Nanobody variants against a phage HNH endonuclease

The surface covered by this binder is a greasy, proline-rich stretch at the end of the target chain, together with neighbouring loops and the edge of a helix. The target is the HNH endonuclease DNA.52A from an unclassified bacteriophage of the Caudoviricetes, and the sequence used may be only one domain of it. The binder is a nanobody. All structures and all gains or losses in binding described here were computed by a model; none was measured.

Target sequence: MDYKSKRWLCLRDAILRRDGYRCREASRYGRNEMATTVHHVYPVDDFPGWQWCRWNLIAVSQQAHNSFHDRTTGKLTERGLAWQRRVIPPLDSPPPF

Starting nanobody: QVQLVESGGGLVQAGGSLKVSCAASGRTVSELDMAWFRQAPGKEREFVSGISRGGGTYYADSVKGRFTISRDNTKNTVSLQMDSLKPEDTAVYYCAALDLRYSRSEPPTKKFYWGQGTQVTVSS

Backbone model:
């Protein structure tokens, strides 16, 4: 995915507005942190067919986003994987390939 | 553990039709995201058509209007009806499935399964 594309930037802004510019991870802990980025709950590398799906996107703070990824492997941490238990792909979703 | 077995490949003249089928075992096809891929010699494997577990169907631009994917839950098969075949459709066609399991206590697991492939040859 080209994260500098107009398509992505428009989608990112829509997700930030949808989530009220509040970090959804921090909200789980009762904290009101500003969201500054958007996270793919099901990562693009593993689920390219879902890269544009709004249900796959959550607004998060940079701190929360960093906590979802292992710095060495780039893979999801337990915090990142936990979101996959909370976000179930809708039955009408496209194939993830 | 999912096993996928393709059938129905063969030789057909341009303009003709052919149906390939994929029989699944180990899981019901309604629990899987399933797809057909194809690979011609010297080319990368490419997506042809898919059917999500919710029943939505998807097609590569090169096959839209000519190919139809369908699912038969009773026979536990996914099929690809290929009409108006062209020589450029010549390839090995692979059935693929993604078994994505969700659990409240465990992260989702992602497992891809591939069939052995079936040869489709379209002569001019």
């Amino acid at each position: 995915m080209d994260y500098k594309s107009k398509r992505w930037l428009c989608l990112r802004d829509a997700i930030l507005r949808r989530d009220g510019y509040r970090c959804r991870e921090a909200s789980r802990y009762g904290r009101n942190e500003m969201a500054t980025t958007v996270h793919h709950v099901y990562p693009v590398d593993d689920f390219p067919g879902w890269q544009w799906c709004r249900w796959n996107l959550i607004a998060v703070s940079q701190q929360a986003h960093n906590s979802f990824h292992d710095r060495t492997t780039g893979k999801l941490t337990e915090r990142g994987l936990a979101w996959q238990r909370r976000v179930i792909p809708p039955l009408d979703s496209p194939p993830p390939f | 553990q999912v096993q996928l077995v393709e059938s129905g490949g063969g030789l057909v003249q341009a303009g003709g039709s052919l149906k390939v089928s994929c029989a699944a075992s180990g899981r019901t096809v309604s629990e899987l995201d399933m797809a057909w891929f194809r690979q011609a010699p010297g080319k990368e494997r490419e997506f042809v058509s898919g059917i999500s577990r919710g029943g939505g169907t998807y097609y590569a631009d090169s096959v839209k209007g000519r190919f139809t994917i369908s699912r038969d839950n009773t026979k536990n098969t996914v099929s690809l009806q290929m009409d108006s075949l062209k020589p450029e459709d010549t390839a090995v066609y692979y059935c693929a499935a993604l078994d994505l399991r969700y659990s409240r206590s465990e992260p989702p697991t992602k497992k891809f399964y591939w069939g052995q492939g079936t040869q489709v040859t379209v002569s001019s």

Residues are numbered sequentially along each chain. In the starting model, the target's Ile88 to Phe97 formed the centre of the site, flanked by its Asp46, Phe47 and Trp50 on one side and Leu81 and Gln84 on the helix. The nanobody's CDR2 lay along the tail: the Ser52 side chain hydrogen-bonded to the backbone of target Ser93, Gly54 paired backbone to backbone with Leu91, and Tyr58 packed on Pro94 and Pro95. CDR3 supplied most of the rest. Its Leu98 and Phe112 met Phe97, Leu100 met Phe47 and Trp50, Tyr102 met Ile88 and Pro89, and Lys110 formed a salt bridge with Asp46.

1. The first variant combined Asp33→Asn in CDR1, Ser52→Gly in CDR2, and Tyr102→Ile plus Ser103→Tyr in CDR3. Asp33 had packed on target Pro96, Ser52 had bonded to the Ser93 backbone and touched Pro95, Tyr102 had covered Ile88 and Pro89, and Ser103 had only grazed Arg85. The variant was a poorer predicted binder than the starting design, which was kept. The model gave no confident placement, so new contacts cannot be described. Loss of the aromatic ring at 102 may have contributed.

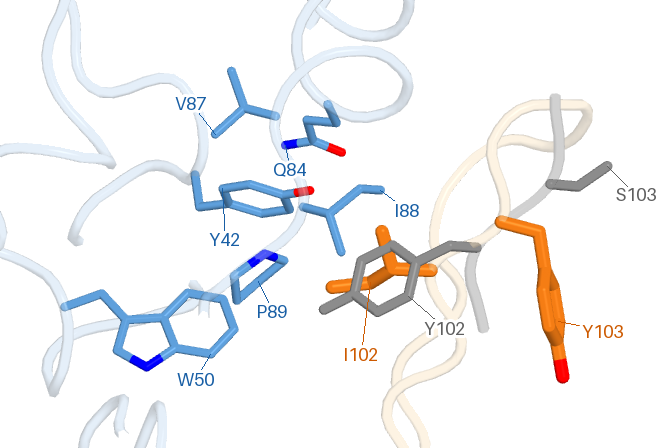
Close-up of Tyr102→Ile and Ser103→Tyr near target residues Tyr42, Trp50, Gln84, Val87, Ile88 and Pro89, with the old side chains gray, the new ones orange and the target's residues blue. Dashes in these pictures mark polar contacts in a single prediction; the text follows the consensus of the predictions, so the two can differ.

2. Next came Gly50→Glu + Arg53→Trp, both in CDR2. Gly50 had lightly touched target Pro95, and Arg53 had made slight contact with Pro89 and Leu91. This variant underperformed the best design so far in silico, and neither change was carried forward. Its pose was too uncertain to read contacts from. One plausible reason is that Glu50 brought a larger, charged side chain to a greasy proline surface.

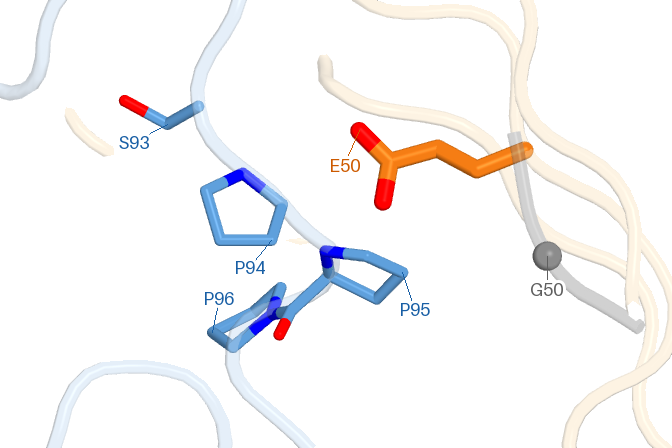
Close-up of Gly50→Glu near target residues Ser93, Pro94, Pro95 and Pro96.

3. Two neighbours in CDR3 were changed together: Glu106→Gln + Pro107→Val. Glu106 had brushed target Arg85, while Pro107 had packed on Leu81. Predicted affinity rose, and both changes were carried forward. Gln106 still only brushed Arg85, but Val107 now packed on both Leu81 and Arg85. Nearby, Ala96 gained contact with Phe97 and Pro108 with Arg85, while Leu100 lost Phe47. The wider contact of Val107 with the helix may explain the gain, though the two changes were not separated.

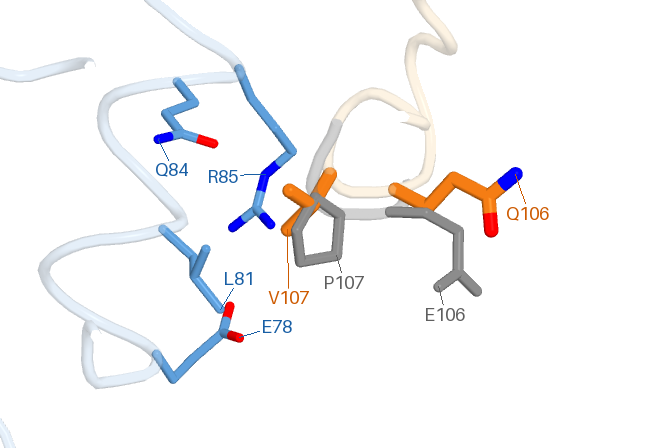
Close-up of Pro107→Val and Glu106→Gln near target residues Glu78, Leu81, Gln84 and Arg85.

4. Ser52→Leu in CDR2 was paired with Phe112→Gly in CDR3. The Ser52 side chain had hydrogen-bonded to the backbone of target Ser93, and Phe112 had packed on Phe47 and Phe97. The pair was predicted to be strongly harmful, and the best design so far stood. No reliable pose emerged. Glycine has no side chain to replace the aromatic packing of Phe112, which is a likely part of the loss.

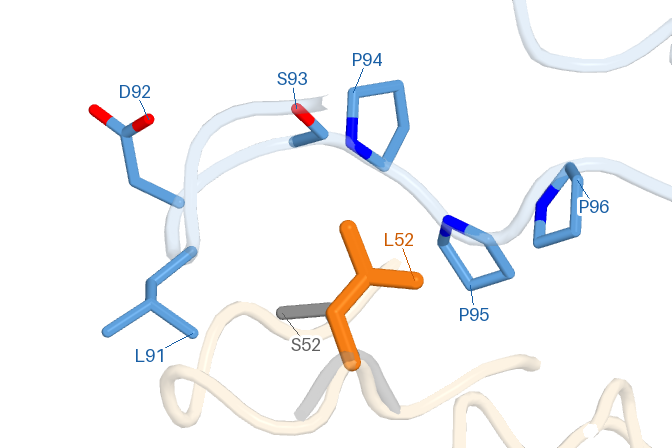
Close-up of Ser52→Leu, with the variant laid onto the earlier design's pose, near target residues Leu91, Asp92, Ser93, Pro94, Pro95 and Pro96.

5. This variant carried Tyr58→Phe in CDR2 and Ala96→Phe at the start of CDR3. Tyr58 had hydrogen-bonded through its side chain to the backbone of target Asp92 and packed on Pro94 and Pro95; the small Ala96 had packed on Phe97. Predicted affinity fell by a wide margin, so both changes were dropped. The model could not place the variant with confidence. The much larger side chain at 96 may have been hard to fit against Phe97.

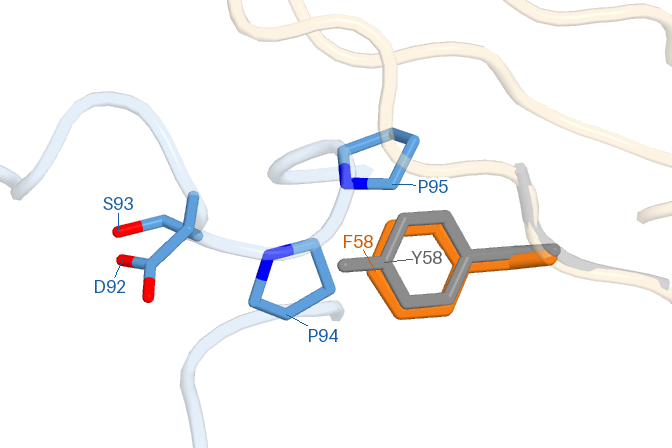
Close-up of Tyr58→Phe, with the variant laid onto the earlier design's pose, near target residues Asp92, Ser93, Pro94 and Pro95.

6. Gly54→Arg in CDR2 was tried with Leu98→Gly in CDR3. Gly54 had paired backbone to backbone with target Leu91, and Leu98 had packed on Phe47, Pro96 and Phe97. Together they were predicted to diminish binding severely; the best design so far was unchanged. The new contacts remained unresolved. A long, charged side chain may have disturbed the close backbone pairing at 54.

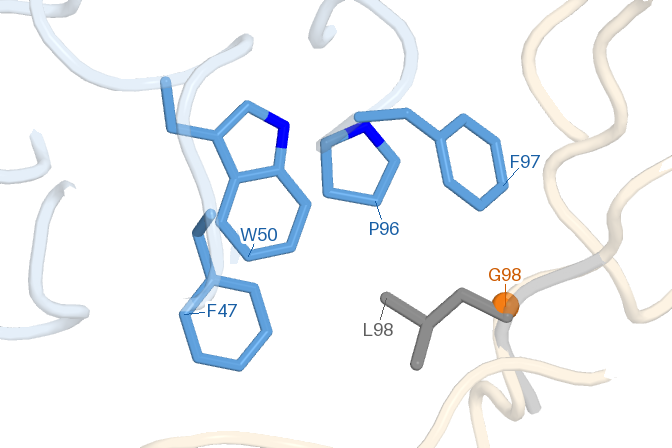
Close-up of Leu98→Gly, with the variant laid onto the earlier design's pose, near target residues Phe47, Trp50, Pro96 and Phe97.

7. Four changes were made at once: Ser52→Tyr + Gly54→Ala in CDR2 and Leu98→Val + Leu100→Ser in CDR3. The first two residues had bonded to the backbones of target Ser93 and Leu91. Leu98 had packed on Phe47, Pro96 and Phe97, and Leu100 on Trp50 and Pro89. The variant was a far poorer predicted binder and was set aside, again without a trustworthy pose. Small, polar serine at 100 probably suits the greasy Trp50 and Pro89 less well than leucine.

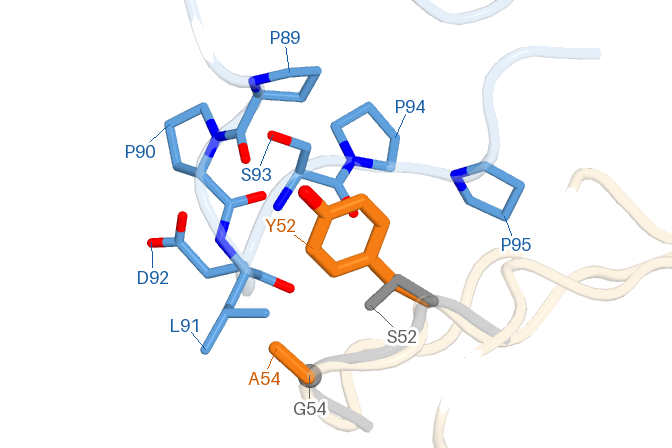
Close-up of Ser52→Tyr and Gly54→Ala, with the variant laid onto the earlier design's pose, near target residues Pro89, Pro90, Leu91, Asp92, Ser93, Pro94 and Pro95.

8. Ser52→Asp in CDR2 was joined by Tyr102→Ser in CDR3. Ser52 had held the backbone of target Ser93, and Tyr102 had packed on Ile88 and Pro89. In silico, the variant underperformed the best design so far by a large margin, and that design was retained. No confident binding position was found. Serine at 102 offers no ring to cover Ile88 and Pro89, a likely handicap.

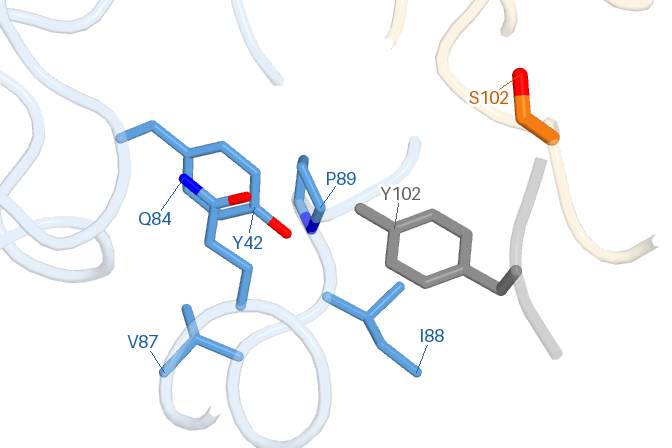
Close-up of Tyr102→Ser, with the variant laid onto the earlier design's pose, near target residues Tyr42, Gln84, Val87, Ile88 and Pro89.

9. Changes in two loops were combined: Asp33→Ile + Met34→Lys in CDR1 and Ile51→Phe + Ser52→Gln in CDR2. Asp33 had packed on target Pro96, Met34 had lightly met Pro95 and Phe97, Ile51 had grazed Pro95, and Ser52 had bonded to the Ser93 backbone. The set was predicted to be highly harmful and was not kept. Its pose was unclear. Placing a charged lysine beside Pro95 and Phe97 may be one cause.

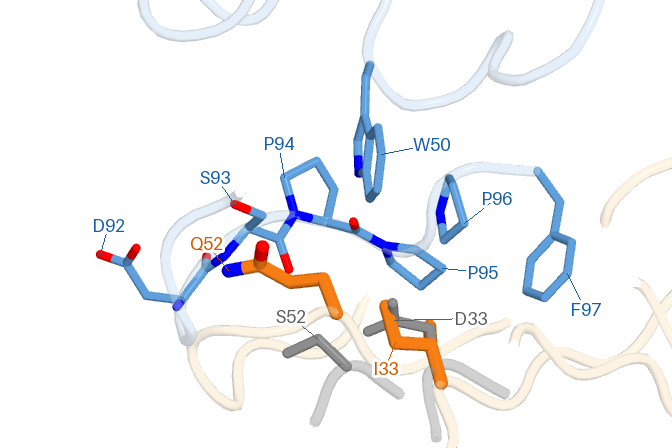
Close-up of Ser52→Gln and Asp33→Ile, with the variant laid onto the earlier design's pose, near target residues Trp50, Asp92, Ser93, Pro94, Pro95, Pro96 and Phe97.

10. Within CDR3, Tyr102→Leu was tested with Val107→Pro, which restored the original residue at 107. Tyr102 had packed on target Ile88 and Pro89, and Val107 on Leu81 and Arg85. Predicted affinity fell, and the best design so far kept its Tyr102 and Val107. Contacts could not be assigned confidently. Leucine is greasy but not aromatic, so it may cover this patch less well than tyrosine.

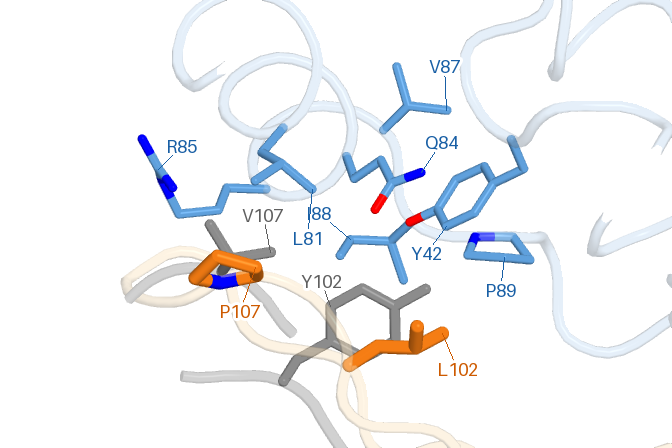
Close-up of Tyr102→Leu and Val107→Pro near target residues Tyr42, Leu81, Gln84, Arg85, Val87, Ile88 and Pro89.

11. Ser52→Gly + Gly54→Ile altered two CDR2 positions that had both bonded to the target's backbone, Ser52 through its side chain at Ser93 and Gly54 through its own backbone at Leu91. This was a much poorer predicted binder, and neither change was adopted. The modelled placement was not dependable. Glycine at 52 cannot supply the side-chain hydrogen bond, which probably mattered.

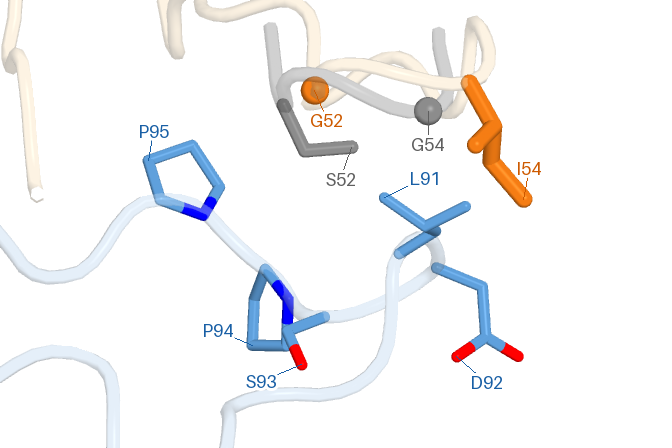
Close-up of Ser52→Gly and Gly54→Ile near target residues Leu91, Asp92, Ser93, Pro94 and Pro95.

12. This variant joined Arg53→Tyr in CDR2 to Leu98→Glu + Lys110→Arg + Phe112→Tyr in CDR3. Arg53 had grazed target Pro89 and Leu91, Leu98 had packed on Phe47, Pro96 and Phe97, Lys110 on Phe47, and Phe112 on Phe47 and Phe97. Binding was predicted to diminish greatly, so the best design so far remained in place. The pose was not resolved. A charged glutamate at 98 is a likely misfit among those greasy residues.

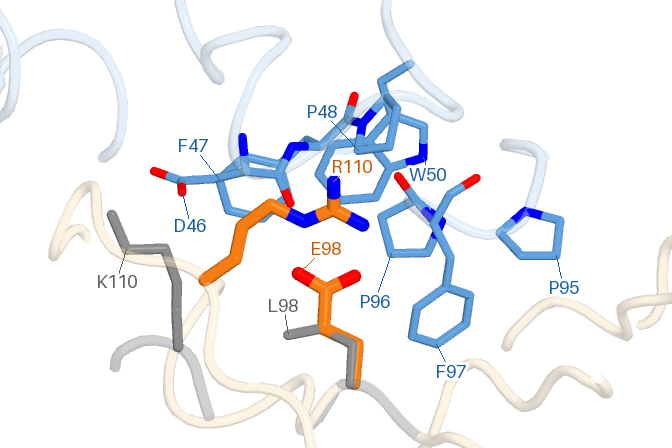
Close-up of Leu98→Glu and Lys110→Arg, with the variant laid onto the earlier design's pose, near target residues Asp46, Phe47, Pro48, Trp50, Pro95, Pro96 and Phe97.

13. Tyr58→Phe returned, now with Leu98→Ala + Lys110→Tyr + Phe112→Tyr. Tyr58 had bonded to the backbone of target Asp92 and packed on Pro94 and Pro95; the three CDR3 residues had the same contacts as before variant 12. The combination was predicted to boost binding greatly, and all four changes were carried forward. Phe58 packed on Ser93, Pro94 and Pro95, and Ala98 on Pro96 and Phe97. Tyr110 hydrogen-bonded to Asp46 and packed on it and Phe47. Tyr112 packed on Pro96 and Phe97, its side chain bonding to the Asp46 backbone. Asp33 gained Pro95, the Ser52 side chain now bonded to the Leu91 backbone, and Pro108 lost Arg85. The two tyrosines, able to pack and hydrogen-bond at once, may account for much of the gain, but no change was isolated.

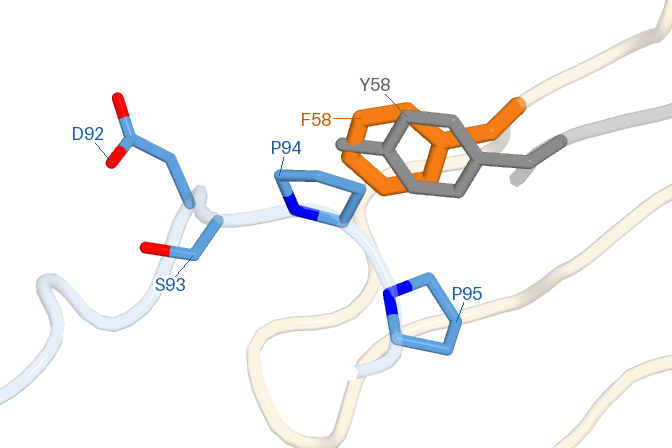
Close-up of Tyr58→Phe near target residues Asp92, Ser93, Pro94 and Pro95.

14. Asp33→His in CDR1 was combined with Leu100→Gly + Ser105→Trp + Tyr110→Phe in CDR3. Asp33 had packed on target Pro95 and Pro96, Leu100 on Trp50 and Pro96, and Tyr110 on Asp46 and Phe47 with a hydrogen bond to Asp46; Ser105 had just reached Arg85. The variant was a far poorer predicted binder and was discarded. No secure pose was available. Glycine at 100 removes the greasy side chain facing Trp50, a plausible contributor.

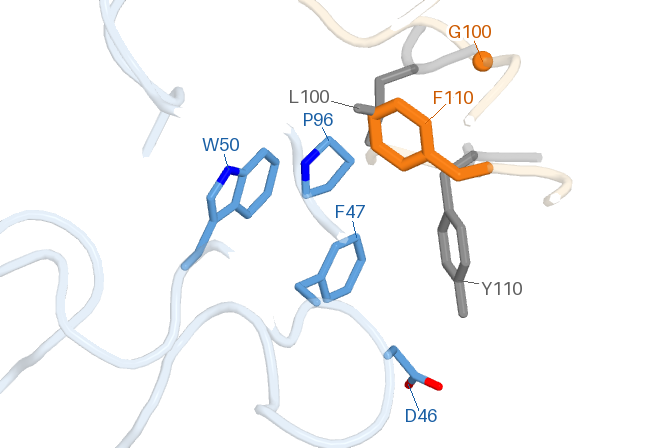
Close-up of Tyr110→Phe and Leu100→Gly near target residues Asp46, Phe47, Trp50 and Pro96.

15. Ser52→Thr + Gly54→Ser in CDR2 accompanied Tyr110→Arg + Tyr112→Ser in CDR3. Ser52 had bonded to the backbone of target Leu91, which Gly54 lightly touched. Tyr110 had bonded to Asp46 and packed on it and Phe47; Tyr112 had bonded to the Asp46 backbone and packed on Pro96 and Phe97. Predicted affinity fell steeply, and the best design so far was kept. Here the pose could be read. Thr52 packed on Pro94 and Pro95 without the old hydrogen bond, while the Ser54 side chain bonded to the Leu91 backbone. Arg110 bonded to the Asp46 backbone and packed on Phe47 and Pro96. Ser112 hardly reached Phe97, and Val107 lost Arg85. The missing ring at 112 is a likely weakness.

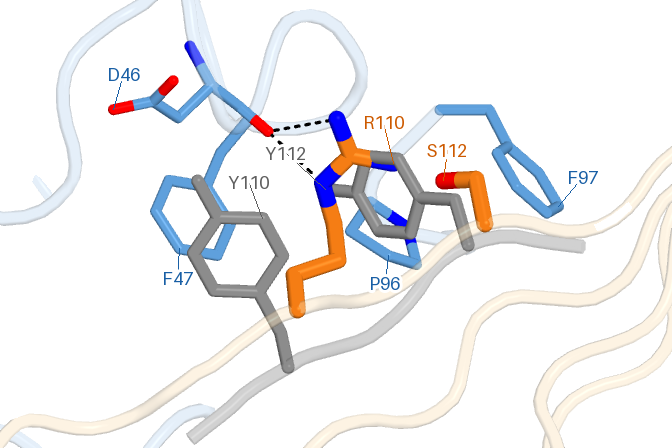
Close-up of Tyr110→Arg and Tyr112→Ser near target residues Asp46, Phe47, Pro96 and Phe97.

16. Two CDR3 aromatics were exchanged for others: Tyr102→Phe + Tyr110→Trp. Tyr102 had packed on target Ile88 and Pro89, and Tyr110 had packed on Asp46 and Phe47 while hydrogen-bonding to Asp46. The variant outperformed the best design so far in silico, and both changes were carried forward. Phe102 kept its earlier contacts and added Tyr42 and Trp50. Trp110 still packed on Asp46 and Phe47 but lost the hydrogen bond; Val107 lost Arg85. The broader greasy contact at 102 may have outweighed those losses.

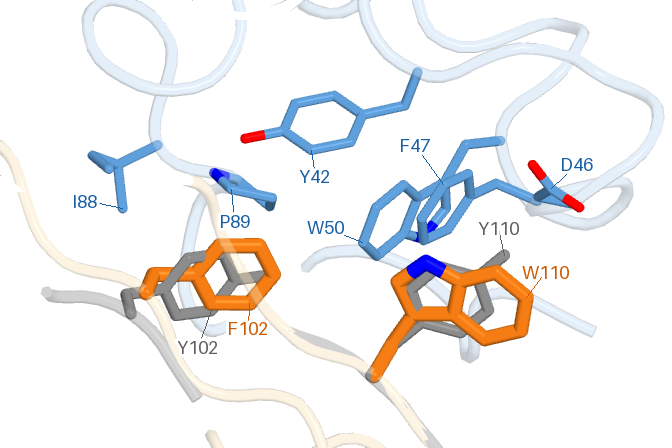
Close-up of Tyr102→Phe and Tyr110→Trp near target residues Tyr42, Asp46, Phe47, Trp50, Ile88 and Pro89.

17. Ser105→Glu + Thr109→Lys put charged side chains at two CDR3 positions. Ser105 had barely reached target Arg85, and Thr109 had no steady contact. The pair was predicted to be harmful, so neither was retained. The backbone of residue 105 now hydrogen-bonded to Arg85, while Lys109 still had no lasting contact. The contacts do not explain the decline.

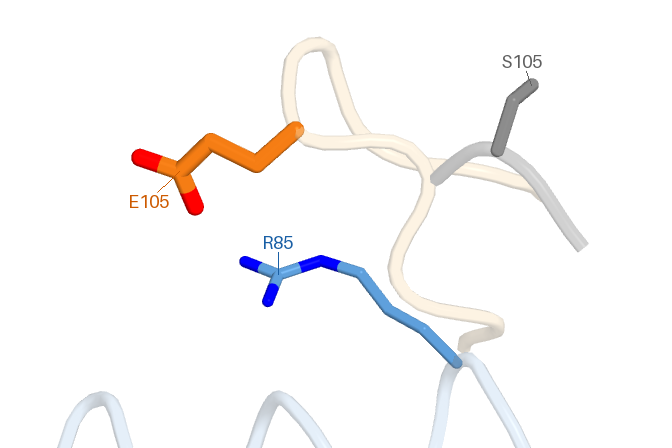
Close-up of Ser105→Glu, with the old binder laid onto the new pose, near target residue Arg85.

18. Ile51→Val in CDR2 was paired with Tyr112→Asn in CDR3. Ile51 had lightly touched target Pro95; Tyr112 had packed on Pro96 and Phe97, with its side chain bonded to the Asp46 backbone. This was a poorer predicted binder, and the best design so far was unchanged. Val51 kept the light touch, but Asn112 packed only on Phe97 and lost the hydrogen bond. Leu100 also lost Pro96, and Phe102 lost Trp50. Asparagine, smaller and not aromatic, probably fills the site at 112 less well.

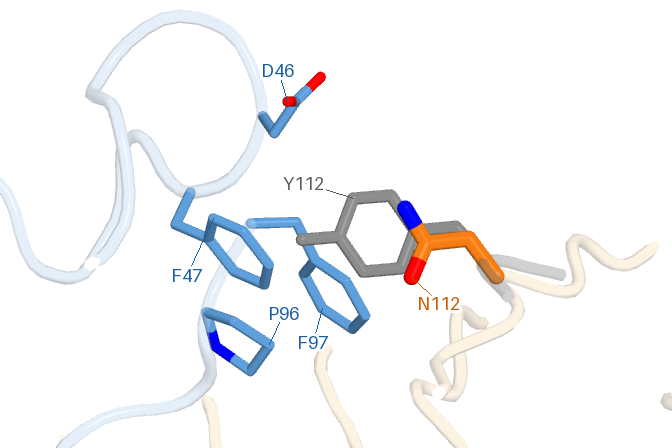
Close-up of Tyr112→Asn near target residues Asp46, Phe47, Pro96 and Phe97.

The best design overall was variant 16, a far better predicted binder than the starting nanobody. Confidence in its modelled interface is moderate. It differs from the start by Tyr58→Phe, Leu98→Ala, Tyr102→Phe, Glu106→Gln, Pro107→Val, Lys110→Trp and Phe112→Tyr.

Best design: QVQLVESGGGLVQAGGSLKVSCAASGRTVSELDMAWFRQAPGKEREFVSGISRGGGTFYADSVKGRFTISRDNTKNTVSLQMDSLKPEDTAVYYCAAADLRFSRSQVPTWKYYWGQGTQVTVSS

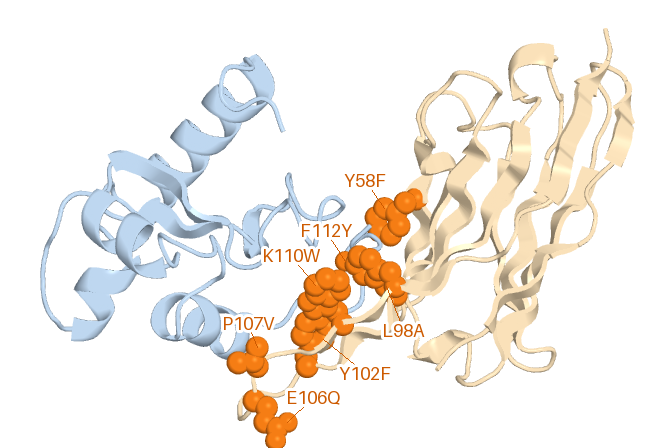
The whole complex of the best design, with the target pale blue, the binder pale orange and the side chains that differ from the start shown as orange spheres.

What this target wants from a binder, according to the predictions, is a greasy and largely aromatic CDR3 beside a CDR2 that stays close to the target's backbone. Every variant changed more than one residue, so these lessons concern patterns, not proven single effects.

At 102, facing Ile88 and Pro89, the predictions favor an aromatic ring: phenylalanine appeared in the best design, while isoleucine, leucine and serine appeared only in poorer ones. At 110, near Asp46 and Phe47, tyrosine and then tryptophan accompanied gains, whereas both arginine variants lost. Phenylalanine there also lost, but alongside three other changes. At 112, tyrosine can pack on Pro96 and Phe97 and bond to the Asp46 backbone; glycine, serine and asparagine all came with losses. Tyrosine there was not sufficient alone, since it also appeared in the poor variant 12.

Leucine at 100 is worth keeping against Trp50 and Pro96, as glycine and serine fared badly in combination. At 98, small alanine was part of a large gain, while glycine, valine and glutamate were in losing sets. Valine at 107 looks favorable against Leu81, with modest certainty.

In CDR2, serine at 52 and glycine at 54 are the safest choices, because every replacement tried came in a poorer variant. Phenylalanine at 58 suits the prolines, though its two trials had opposite outcomes in different company. The predictions advise against placing charge among Pro95, Pro96 and Phe97, enlarging Ala96, or trading the aromatic side chains of CDR3 for small or polar ones.